# Fitting a nanobody to the strands and loops of a bacterial cupin

How does a binder grip a surface where exposed backbone, small nonpolar side chains and charges of both signs lie close together? Covering the nonpolar groups is generally favorable, but each polar group taken out of water needs a new partner. That is the problem posed by this site on a bacterial cupin type-2 domain-containing protein, explored here through a ranked series of nanobody (VHH) variants.

Target sequence: MSRLTTAAMLLLAAGTAHAQQTPPAAHVTPLMTKALADYPGKEGVMITVEYPPGGESQVHQHNAHAFVYVLEGSIVMGVRGGKTVTLTPGQTFYEGPDDIHTVSRNASVTNPAKFLVVLMKNSGEPISKPVH

Starting nanobody: QVQLVESGGALVQPGGSLRLSCAASGFTFSRSLMRWYRQAPGKEREWVAGIIPGNGGTSYEDSVKGRFTISRDDARNTVYLQMNSLKPEDTAVYYCAKESLDPNDPPYRYWGQGTQVTVSS

Computed backbone of the complex, before any changes:
């Protein structure tokens, strides 16, 4: 549950520490779920993520194998201890079960971006969770 | 503000059927991934089924596949679990849950109160 706070704030150029600033929210659309019959206890999940101009996500974790494919616009992706990369349509990114997703944002402040994610995960495990 | 209210649990004989309902409010139901879980006495809560809006499909835990059907009515903000061919092993409190897709939120902050299903002679 979100804490009761008096204000939401716009994130201007902050790193990961600005809890009171709120960049434009991502639109996450779940598309498909499928139990993987020959991998007991595993499921595949497909979602799309759309960032409005300037949009970004906070530091999070998927506990999954996540395969990213860029559909529109350009995004910036990075995991802890890895390189930060800029991706354009047709390019991919991978996050493993132990990766912490430290950078996920629209590369543009003027154009939207959209990408597909396929996750291979334990059945019933959430798609993402915050990192503490 | 998020509320999930399960109903429809009952005592039923083996081989019987029940339909569980979960009425939802306080969020955009038509865009949410919904799941059913169950918890038998002395056991951990276990996942039963999940459903994605639109044509995105459903998924089931192996022991209920073919016997249970999850469905949703977005106009009524309600998710259902049709349980057929019930077995004593299905005895549990059944919970629905909303999965948050916001990476900043705990994924399962809200659960219903649960509804008791008992399968016995």
């Amino acid at each position: 549950m979100s804490r009761l706070t008096t204000a939401a704030m716009l994130l201007l150029a902050a790193g990961t520490a600005h809890a009171q600033q709120t960049p434009p929210a991502a639109h996450v659309t779940p598309l498909m779920t499928k139990a993987l019959a020959d991998y007991p206890g595993k499921e595949g999940v497909m979602i799309t993520v759309e960032y409005p101009p300037g949009g970004e996500s906070q530091v999070h974790q998927h506990n999954a194998h996540a395969f990213v494919y860029v559909l529109e616009g350009s995004i910036v992706m990075g995991v802890r201890g890895g390189k930060t990369v800029t991706l354009t349509p047709g390019q991919t990114f991978y996050e493993g079960p132990d990766d912490i997703h430290t950078v996920s944002r629209n590369a543009s402040v003027t154009n939207p971006a959209k990408f597909l994610v396929v996750l291979m995960k334990n059945s019933g495990e959430p798609i993402s969770k915050p990192v503490h | 503000q998020v509320q999930l209210v399960e109903s429809g649990g009952a005592l039923v004989q083996p081989g019987g059927s029940l339909r569980l309902s979960c009425a939802a409010s306080g969020f955009t139901f038509s865009r949410s991934l919904m799941r059913w879980y169950r918890q038998a006495p002395g056991k951990e809560r276990e996942w039963v089924a999940g459903i994605i809006p639109g044509n995105g499909g459903t998924s089931y835990e192996d022991s209920v596949k073919g016997r249970f059907t999850i469905s949703r009515d977005d106009a009524r903000n309600t998710v259902y679990l049709q349980m057929n061919s019930l077995k004593p092993e299905d005895t549990a409190v059944y919970y629905c849950a909303k999965e948050s897709l916001d990476p900043n939120d705990p994924p399962y902050r809200y659960w219903g109160q649960g509804t008791q299903v008992t399968v016995s002679s």

All structures and changes in binding are computed predictions, with no measurement to confirm them. Residues are numbered sequentially along each chain, without an antibody numbering scheme, and belong to the nanobody unless assigned to the target.

In the starting model, the nanobody's CDR2 loop lies against the target strand running from Pro30 to Thr33. CDR3 and the framework meet the target loop around Pro126, while Arg35 in CDR1 forms a salt bridge with target Glu43. Each mutant is built from and compared with the best design so far, called the parent.

## 1. Asp102 to Glu, Asn104 to Ser

Changing Asp102 to Glu and Asn104 to Ser, both in CDR3, leaves predicted binding essentially unchanged. Either acid only grazes the target, and serine rests on target Gln58 as asparagine does. Leu101 loses its packing on target Ile127 at no evident net cost. The parent stays.

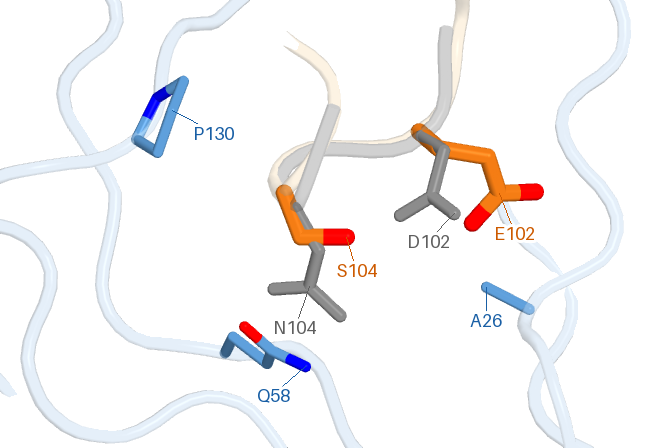
Asp102 to Glu and Asn104 to Ser near target Ala26, Gln58 and Pro130, with old side chains gray, new ones orange and target residues blue. Dashes in these pictures mark polar contacts in a single prediction; the description keeps to bonds found in a majority of the models.

## 2. Leu33 to Phe, Arg109 to Phe

With Leu33 to Phe in CDR1 and Arg109 to Phe in CDR3, predicted affinity increases. Leu33 scarcely reaches target Ile127, and Arg109 has no stable contact. Now Phe33 lies against target Thr33 and Val45, and Phe109 against target Glu125 and Pro126. Ser59 also gains a hydrogen bond to target Thr33, while Glu99 stops packing against target Pro126.

The rings probably help by burying nonpolar surface, though their contributions cannot be separated. Both are carried forward.

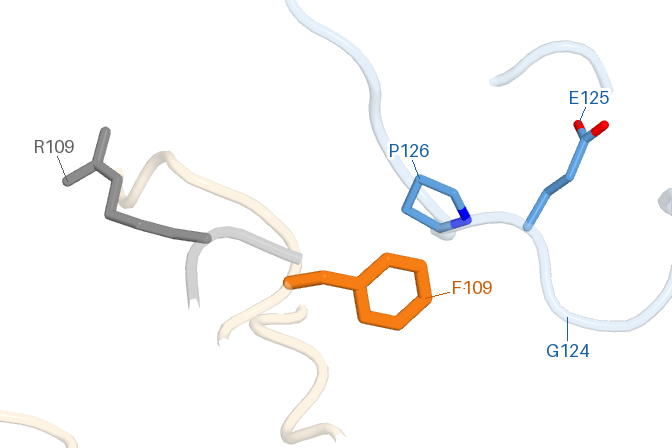
Arg109 to Phe beside target Gly124, Glu125 and Pro126, with the old binder laid onto the new pose.

## 3. Arg35 to Lys, Ser59 to Lys

The mutant combining Arg35 to Lys in CDR1 with Ser59 to Lys in CDR2 ranks far worse. In the parent, Arg35 pairs with target Glu43 close to the positive target Lys121, and Ser59 sits against target Lys34 and Ala35.

No reliable pose emerges, so the cause is uncertain. Lysine may replace arginine's broad hydrogen-bonding group poorly, or the charge added at 59 may repel target Lys34. Neither mutation is kept.

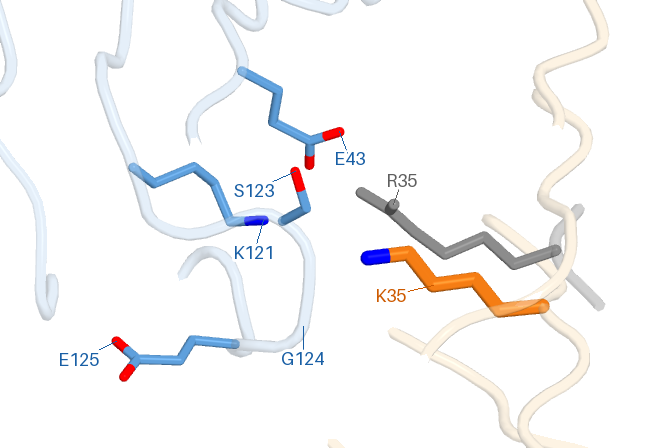
Arg35 to Lys with target Glu43, Lys121, Ser123, Gly124 and Glu125.

## 4. Ser59 to Tyr, Phe109 to Tyr

Predicted binding is far weaker after Ser59 to Tyr and Phe109 to Tyr. This complex cannot be modelled with confidence either. A bulky ring may not fit where serine hydrogen-bonds to target Thr33, although the hydroxyl added at 109, which in the parent faces target Glu125 and Pro126, could also contribute. The parent is retained.

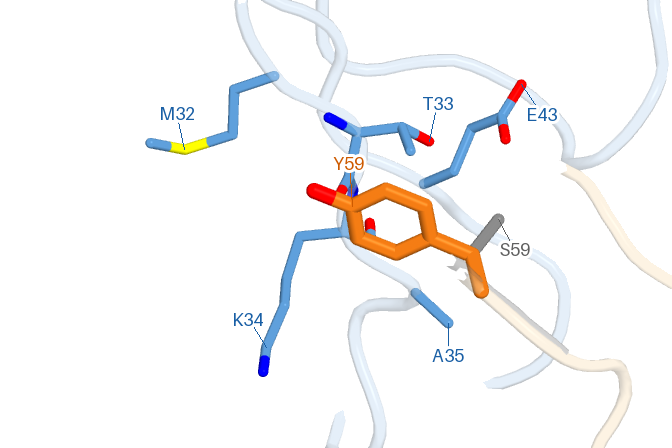
Ser59 to Tyr, laid onto the parent's pose, with target Met32, Thr33, Lys34, Ala35 and Glu43.

## 5. Ile52 to Val, Thr58 to Ala

Two CDR2 mutations, Ile52 to Val and Thr58 to Ala, give higher predicted affinity. Valine keeps isoleucine's contacts with target Pro30, Met32 and Thr33 but gives up target Leu31, and neighboring Pro53 now meets target Pro30. Residue 58 only brushes target Thr33 before and after.

Smaller side chains may let the loop settle more comfortably against the strand. This mutant becomes the parent.

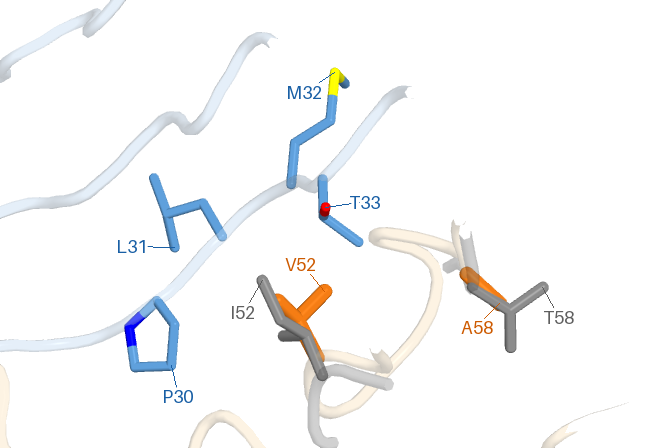
Ile52 to Val and Thr58 to Ala along target Pro30, Leu31, Met32 and Thr33.

## 6. Arg35 to Asn, Val52 to Tyr

When Arg35 to Asn is paired with Val52 to Tyr, predicted affinity decreases sharply. Without a trustworthy pose, the parent offers the only clues. Short, neutral asparagine cannot form the salt bridge with target Glu43, and tyrosine may crowd the strand where valine fits. Both mutations are dropped.

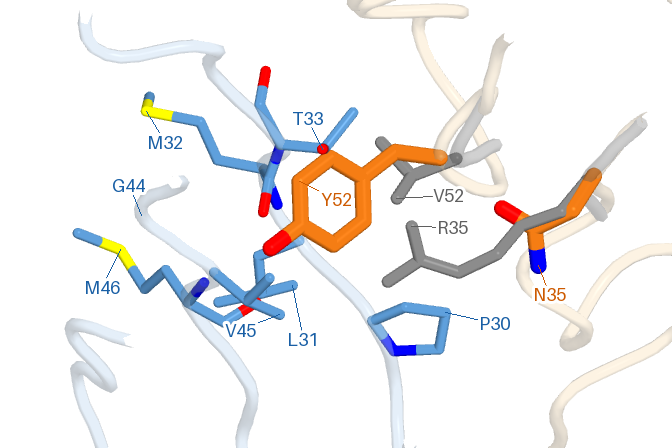
Val52 to Tyr and Arg35 to Asn, laid onto the parent's pose, with target Pro30 through Thr33 and Gly44 through Met46.

## 7. Pro53 to Leu, Gly57 to Ser

Pro53 to Leu and Gly57 to Ser in CDR2 produce a mutant that ranks about the same. Leucine loses proline's contact with target Pro30. Ser57 hydrogen-bonds to the backbone of target Thr33, a residue that Gly57 hardly touches, but Gly56 loses its own backbone bond there. Asn55 gains a bond to the backbone of target Leu31, and Glu99 packs against target Ile127.

The gains and losses appear to cancel, and the parent stays.

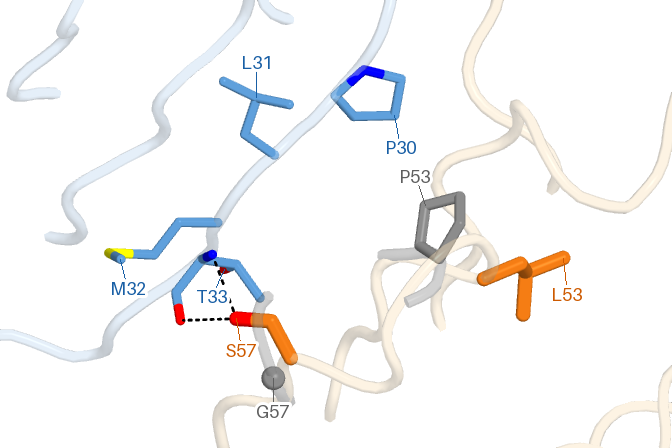
Pro53 to Leu and Gly57 to Ser beside target Pro30, Leu31, Met32 and Thr33.

## 8. Gly57 to Asp, Tyr108 to Ala

Predicted affinity holds roughly steady with Gly57 to Asp in CDR2 and Tyr108 to Ala in CDR3. Asp57 bonds to the backbone of target Thr33 and forms a salt bridge with target Lys34. The parent's Tyr108 lies across target Ser128, Lys129 and Pro130, whereas alanine touches target Pro126.

Meanwhile, hydrogen bonds from Gly56 to target Thr33 and from Arg31 to target Thr29 disappear, as does Ser59's contact with target Ala35. This looks like another even trade, and neither mutation is kept.

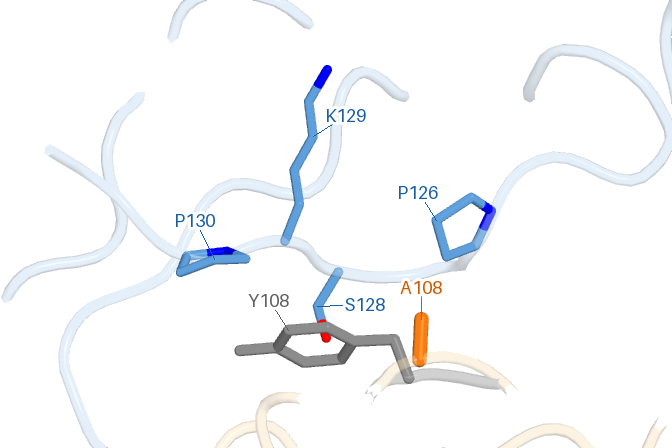
Tyr108 to Ala with target Pro126, Ser128, Lys129 and Pro130.

## 9. Tyr108 to Pro

Tyr108 to Pro, on its own, improves predicted binding. Like alanine, proline leaves target Ser128, Lys129 and Pro130 for target Pro126. Pro103 gains contact with target Ser57, while Arg31 loses its bond to target Thr29.

Proline offers a compact nonpolar ring and restricts the backbone, so it may hold CDR3 in a suitable shape in a way alanine cannot. Pro108 joins the parent.

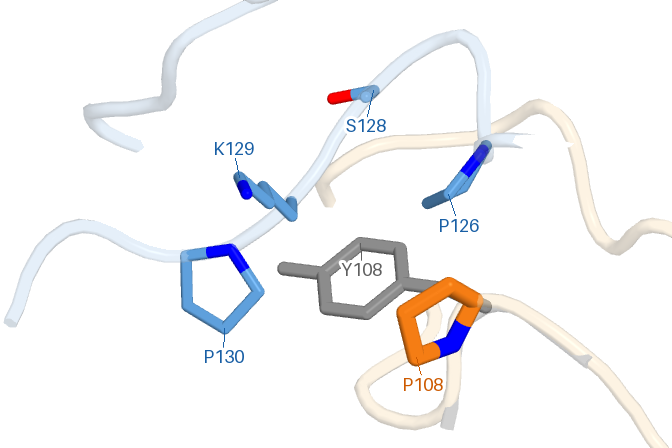
Tyr108 to Pro with target Pro126, Ser128, Lys129 and Pro130.

## 10. Pro108 to Trp

Mutating Pro108 to Trp lowers predicted affinity. Tryptophan keeps the contact with target Pro126, adds target Lys129 and Pro130, and bonds to the backbone of target Ser128. The Pro103 backbone also gains a bond to target Gln58, though Arg35 comes away from target Gly124.

The added contacts do not explain the decline, but losing proline's rigidity might. Pro108 stays.

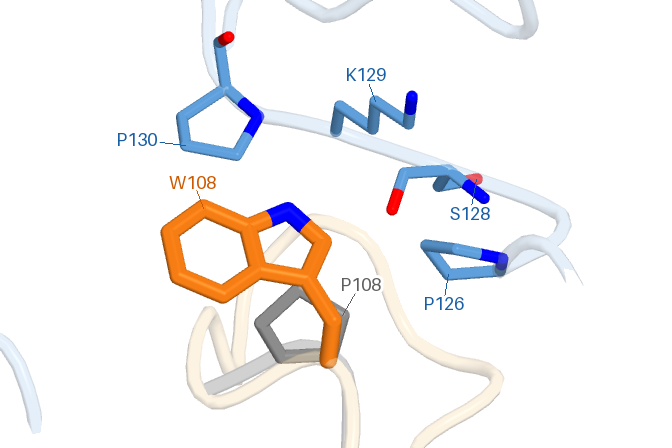
Pro108 to Trp with target Pro126, Ser128, Lys129 and Pro130.

## 11. Gly56 to Asn, Gly57 to Leu

Together, Gly56 to Asn and Gly57 to Leu weaken predicted binding. Leu57 reaches target Met32, but Asn56 makes no lasting contact and loses glycine's backbone bond to target Thr33. Packing of Arg35 against target Gly124 and of Ser59 against target Ala35 also goes.

In mutants 7 and 8, residue 57 supplies a substitute hydrogen bond, which leucine's side chain cannot do. That may explain the difference, or the turn may need glycine at 56. The parent keeps both glycines.

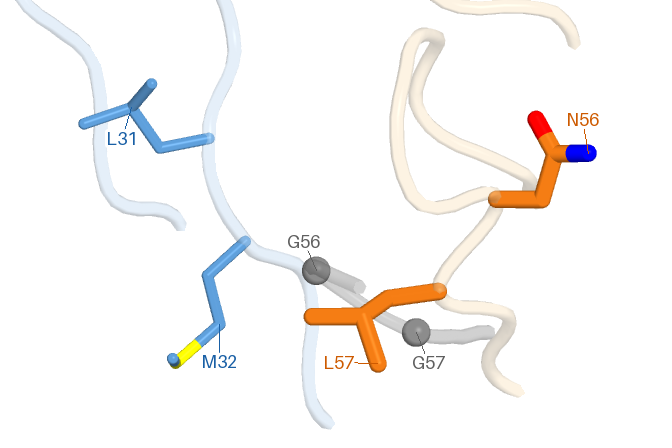
Gly56 to Asn and Gly57 to Leu near target Leu31 and Met32.

## 12. Ser59 to Glu

The single mutation Ser59 to Glu greatly reduces predicted binding. Glutamate still lies along target Thr33, Lys34 and Ala35, adding a salt bridge to that lysine and a bond to that alanine's backbone. However, serine's hydrogen bond to target Thr33 is gone.

The new bonds may not repay the cost of stripping water from a larger, charged group. A need for a small polar residue would also fit the lysine and tyrosine mutants. Ser59 is retained.

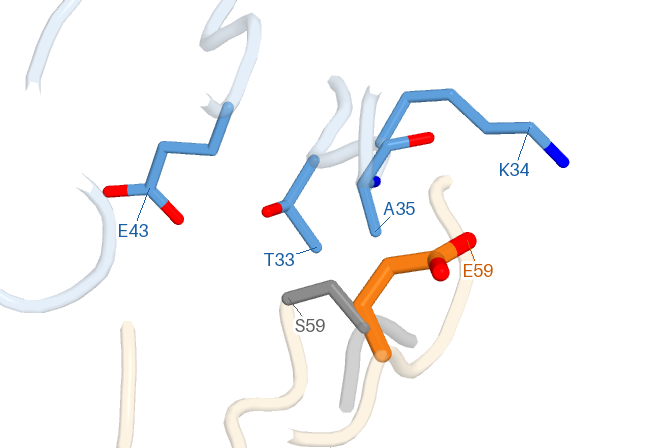
Ser59 to Glu with target Thr33, Lys34, Ala35 and Glu43.

## 13. Phe33 to Leu, Phe109 to Arg

With Phe33 to Leu and Phe109 to Arg, both returns to starting residues, the design ranks far worse. Leucine holds on to target Pro30 but misses target Thr33 and Val45, and arginine loses the contact with target Pro126. New hydrogen bonds from Arg31 to target Thr29 and from the Pro103 backbone to target Gln58 apparently do not compensate.

This supports the value of the aromatic pair without showing which ring matters more. Both remain in the parent.

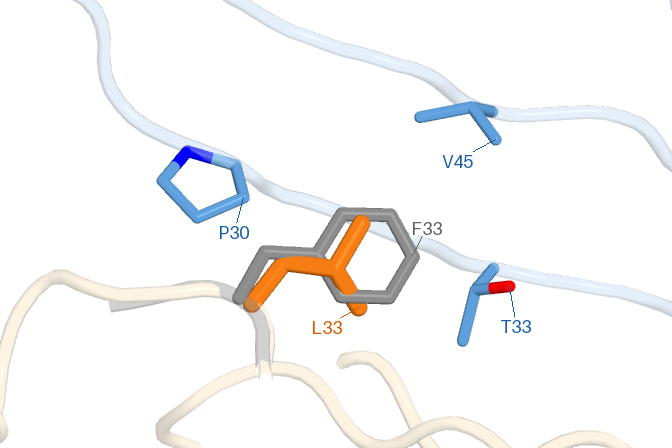
Phe33 to Leu with target Pro30, Thr33 and Val45.

## 14. Gly50 to Ala

Gly50 to Ala in CDR2 makes little difference to predicted affinity. Either residue only skims target Thr33, so the extra methyl group seems tolerated without adding useful packing. Arg35 loses contact with target Gly124 here too, suggesting that this loss alone does not explain mutants 10 and 11. The parent stays.

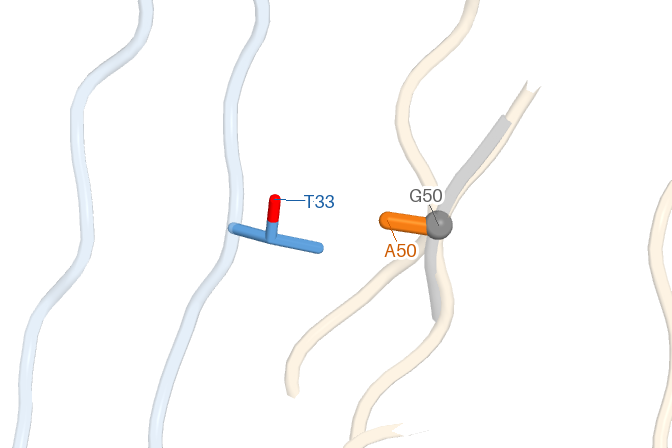
Gly50 to Ala beside target Thr33.

## 15. Ala58 to Thr, Glu99 to Val

Predicted affinity is far lower for Ala58 to Thr in CDR2 combined with Glu99 to Val in CDR3. The model gives no dependable placement. In the parent, Glu99 hydrogen-bonds to the backbone of target Ile127, which a valine side chain cannot do.

Because Thr58 is compatible with binding in earlier models, Val99 is the likelier cause, though it is not tested alone. Neither is carried forward.

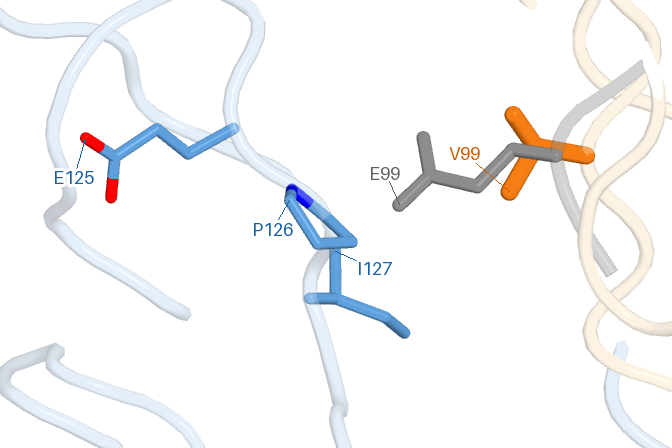
Glu99 to Val, laid onto the parent's pose, with target Glu125, Pro126 and Ile127.

## 16. Val52 to Ile, Pro103 to Ile

The mutant carrying Val52 to Ile and Pro103 to Ile ranks worse. Ile52 regains target Leu31, while Pro53 loses target Pro30 and Arg35 loses target Gly124. In CDR3, Ile103 keeps proline's contacts with target Ser57 and His60 and extends to target Ser128, Lys129 and Pro130.

Extra bulk may unsettle CDR2, consistent with mutant 5, or removing proline may loosen CDR3. The parent is kept.

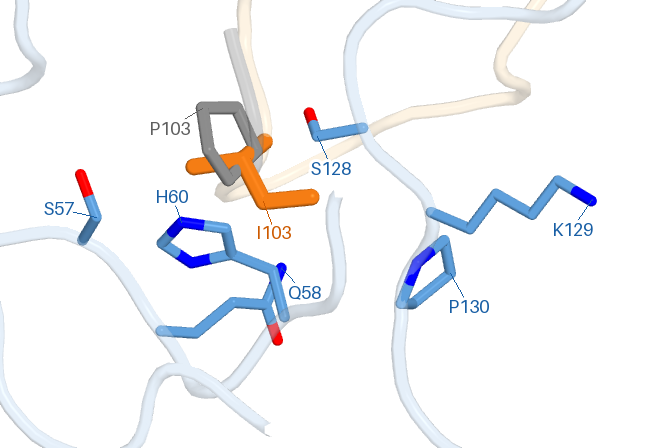
Pro103 to Ile with target Ser57, Gln58, His60, Ser128, Lys129 and Pro130.

## What this target wants from a binder

The best design is mutant 9, which carries Leu33 to Phe, Ile52 to Val, Thr58 to Ala, Tyr108 to Pro and Arg109 to Phe. It ranks far better than the start, and its interface is predicted with confidence.

Final nanobody: QVQLVESGGALVQPGGSLRLSCAASGFTFSRSFMRWYRQAPGKEREWVAGIVPGNGGASYEDSVKGRFTISRDDARNTVYLQMNSLKPEDTAVYYCAKESLDPNDPPPFYWGQGTQVTVSS

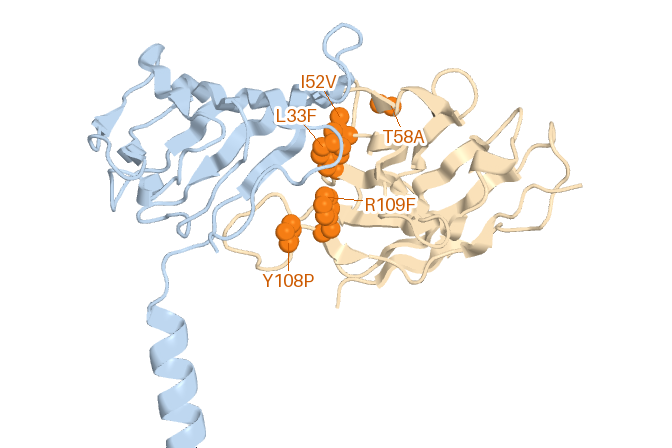
The final complex, with the target pale blue, the binder pale orange and side chains that differ from the start as orange spheres.

Along the target's strands, the predictions favor aromatic Phe33 over target Pro30, Thr33 and Val45, with compact, nonpolar Val52 nearby. They also favor hydrogen bonds to target Thr33, supplied by the Gly56 backbone and small, neutral Ser59.

At target Pro126, they favor rigid Pro108 and aromatic Phe109. Around these, the best model retains bonds from Glu99 to the backbone of target Ile127 and from framework Tyr37 to that of target Gly124, along with Arg35's salt bridge to target Glu43. Single mutations support the preferences at 59 and 108, while the others rest on paired mutations or modelled contacts alone.

The predictions argue against bulk or charge at 59 and against removing the phenylalanine pair. More tentatively, they disfavor enlarging residue 52 or replacing Arg35 or Glu99. Overall, they favor side chains sized to their place on the target, since extra contacts or a new salt bridge can still come with weaker predicted binding.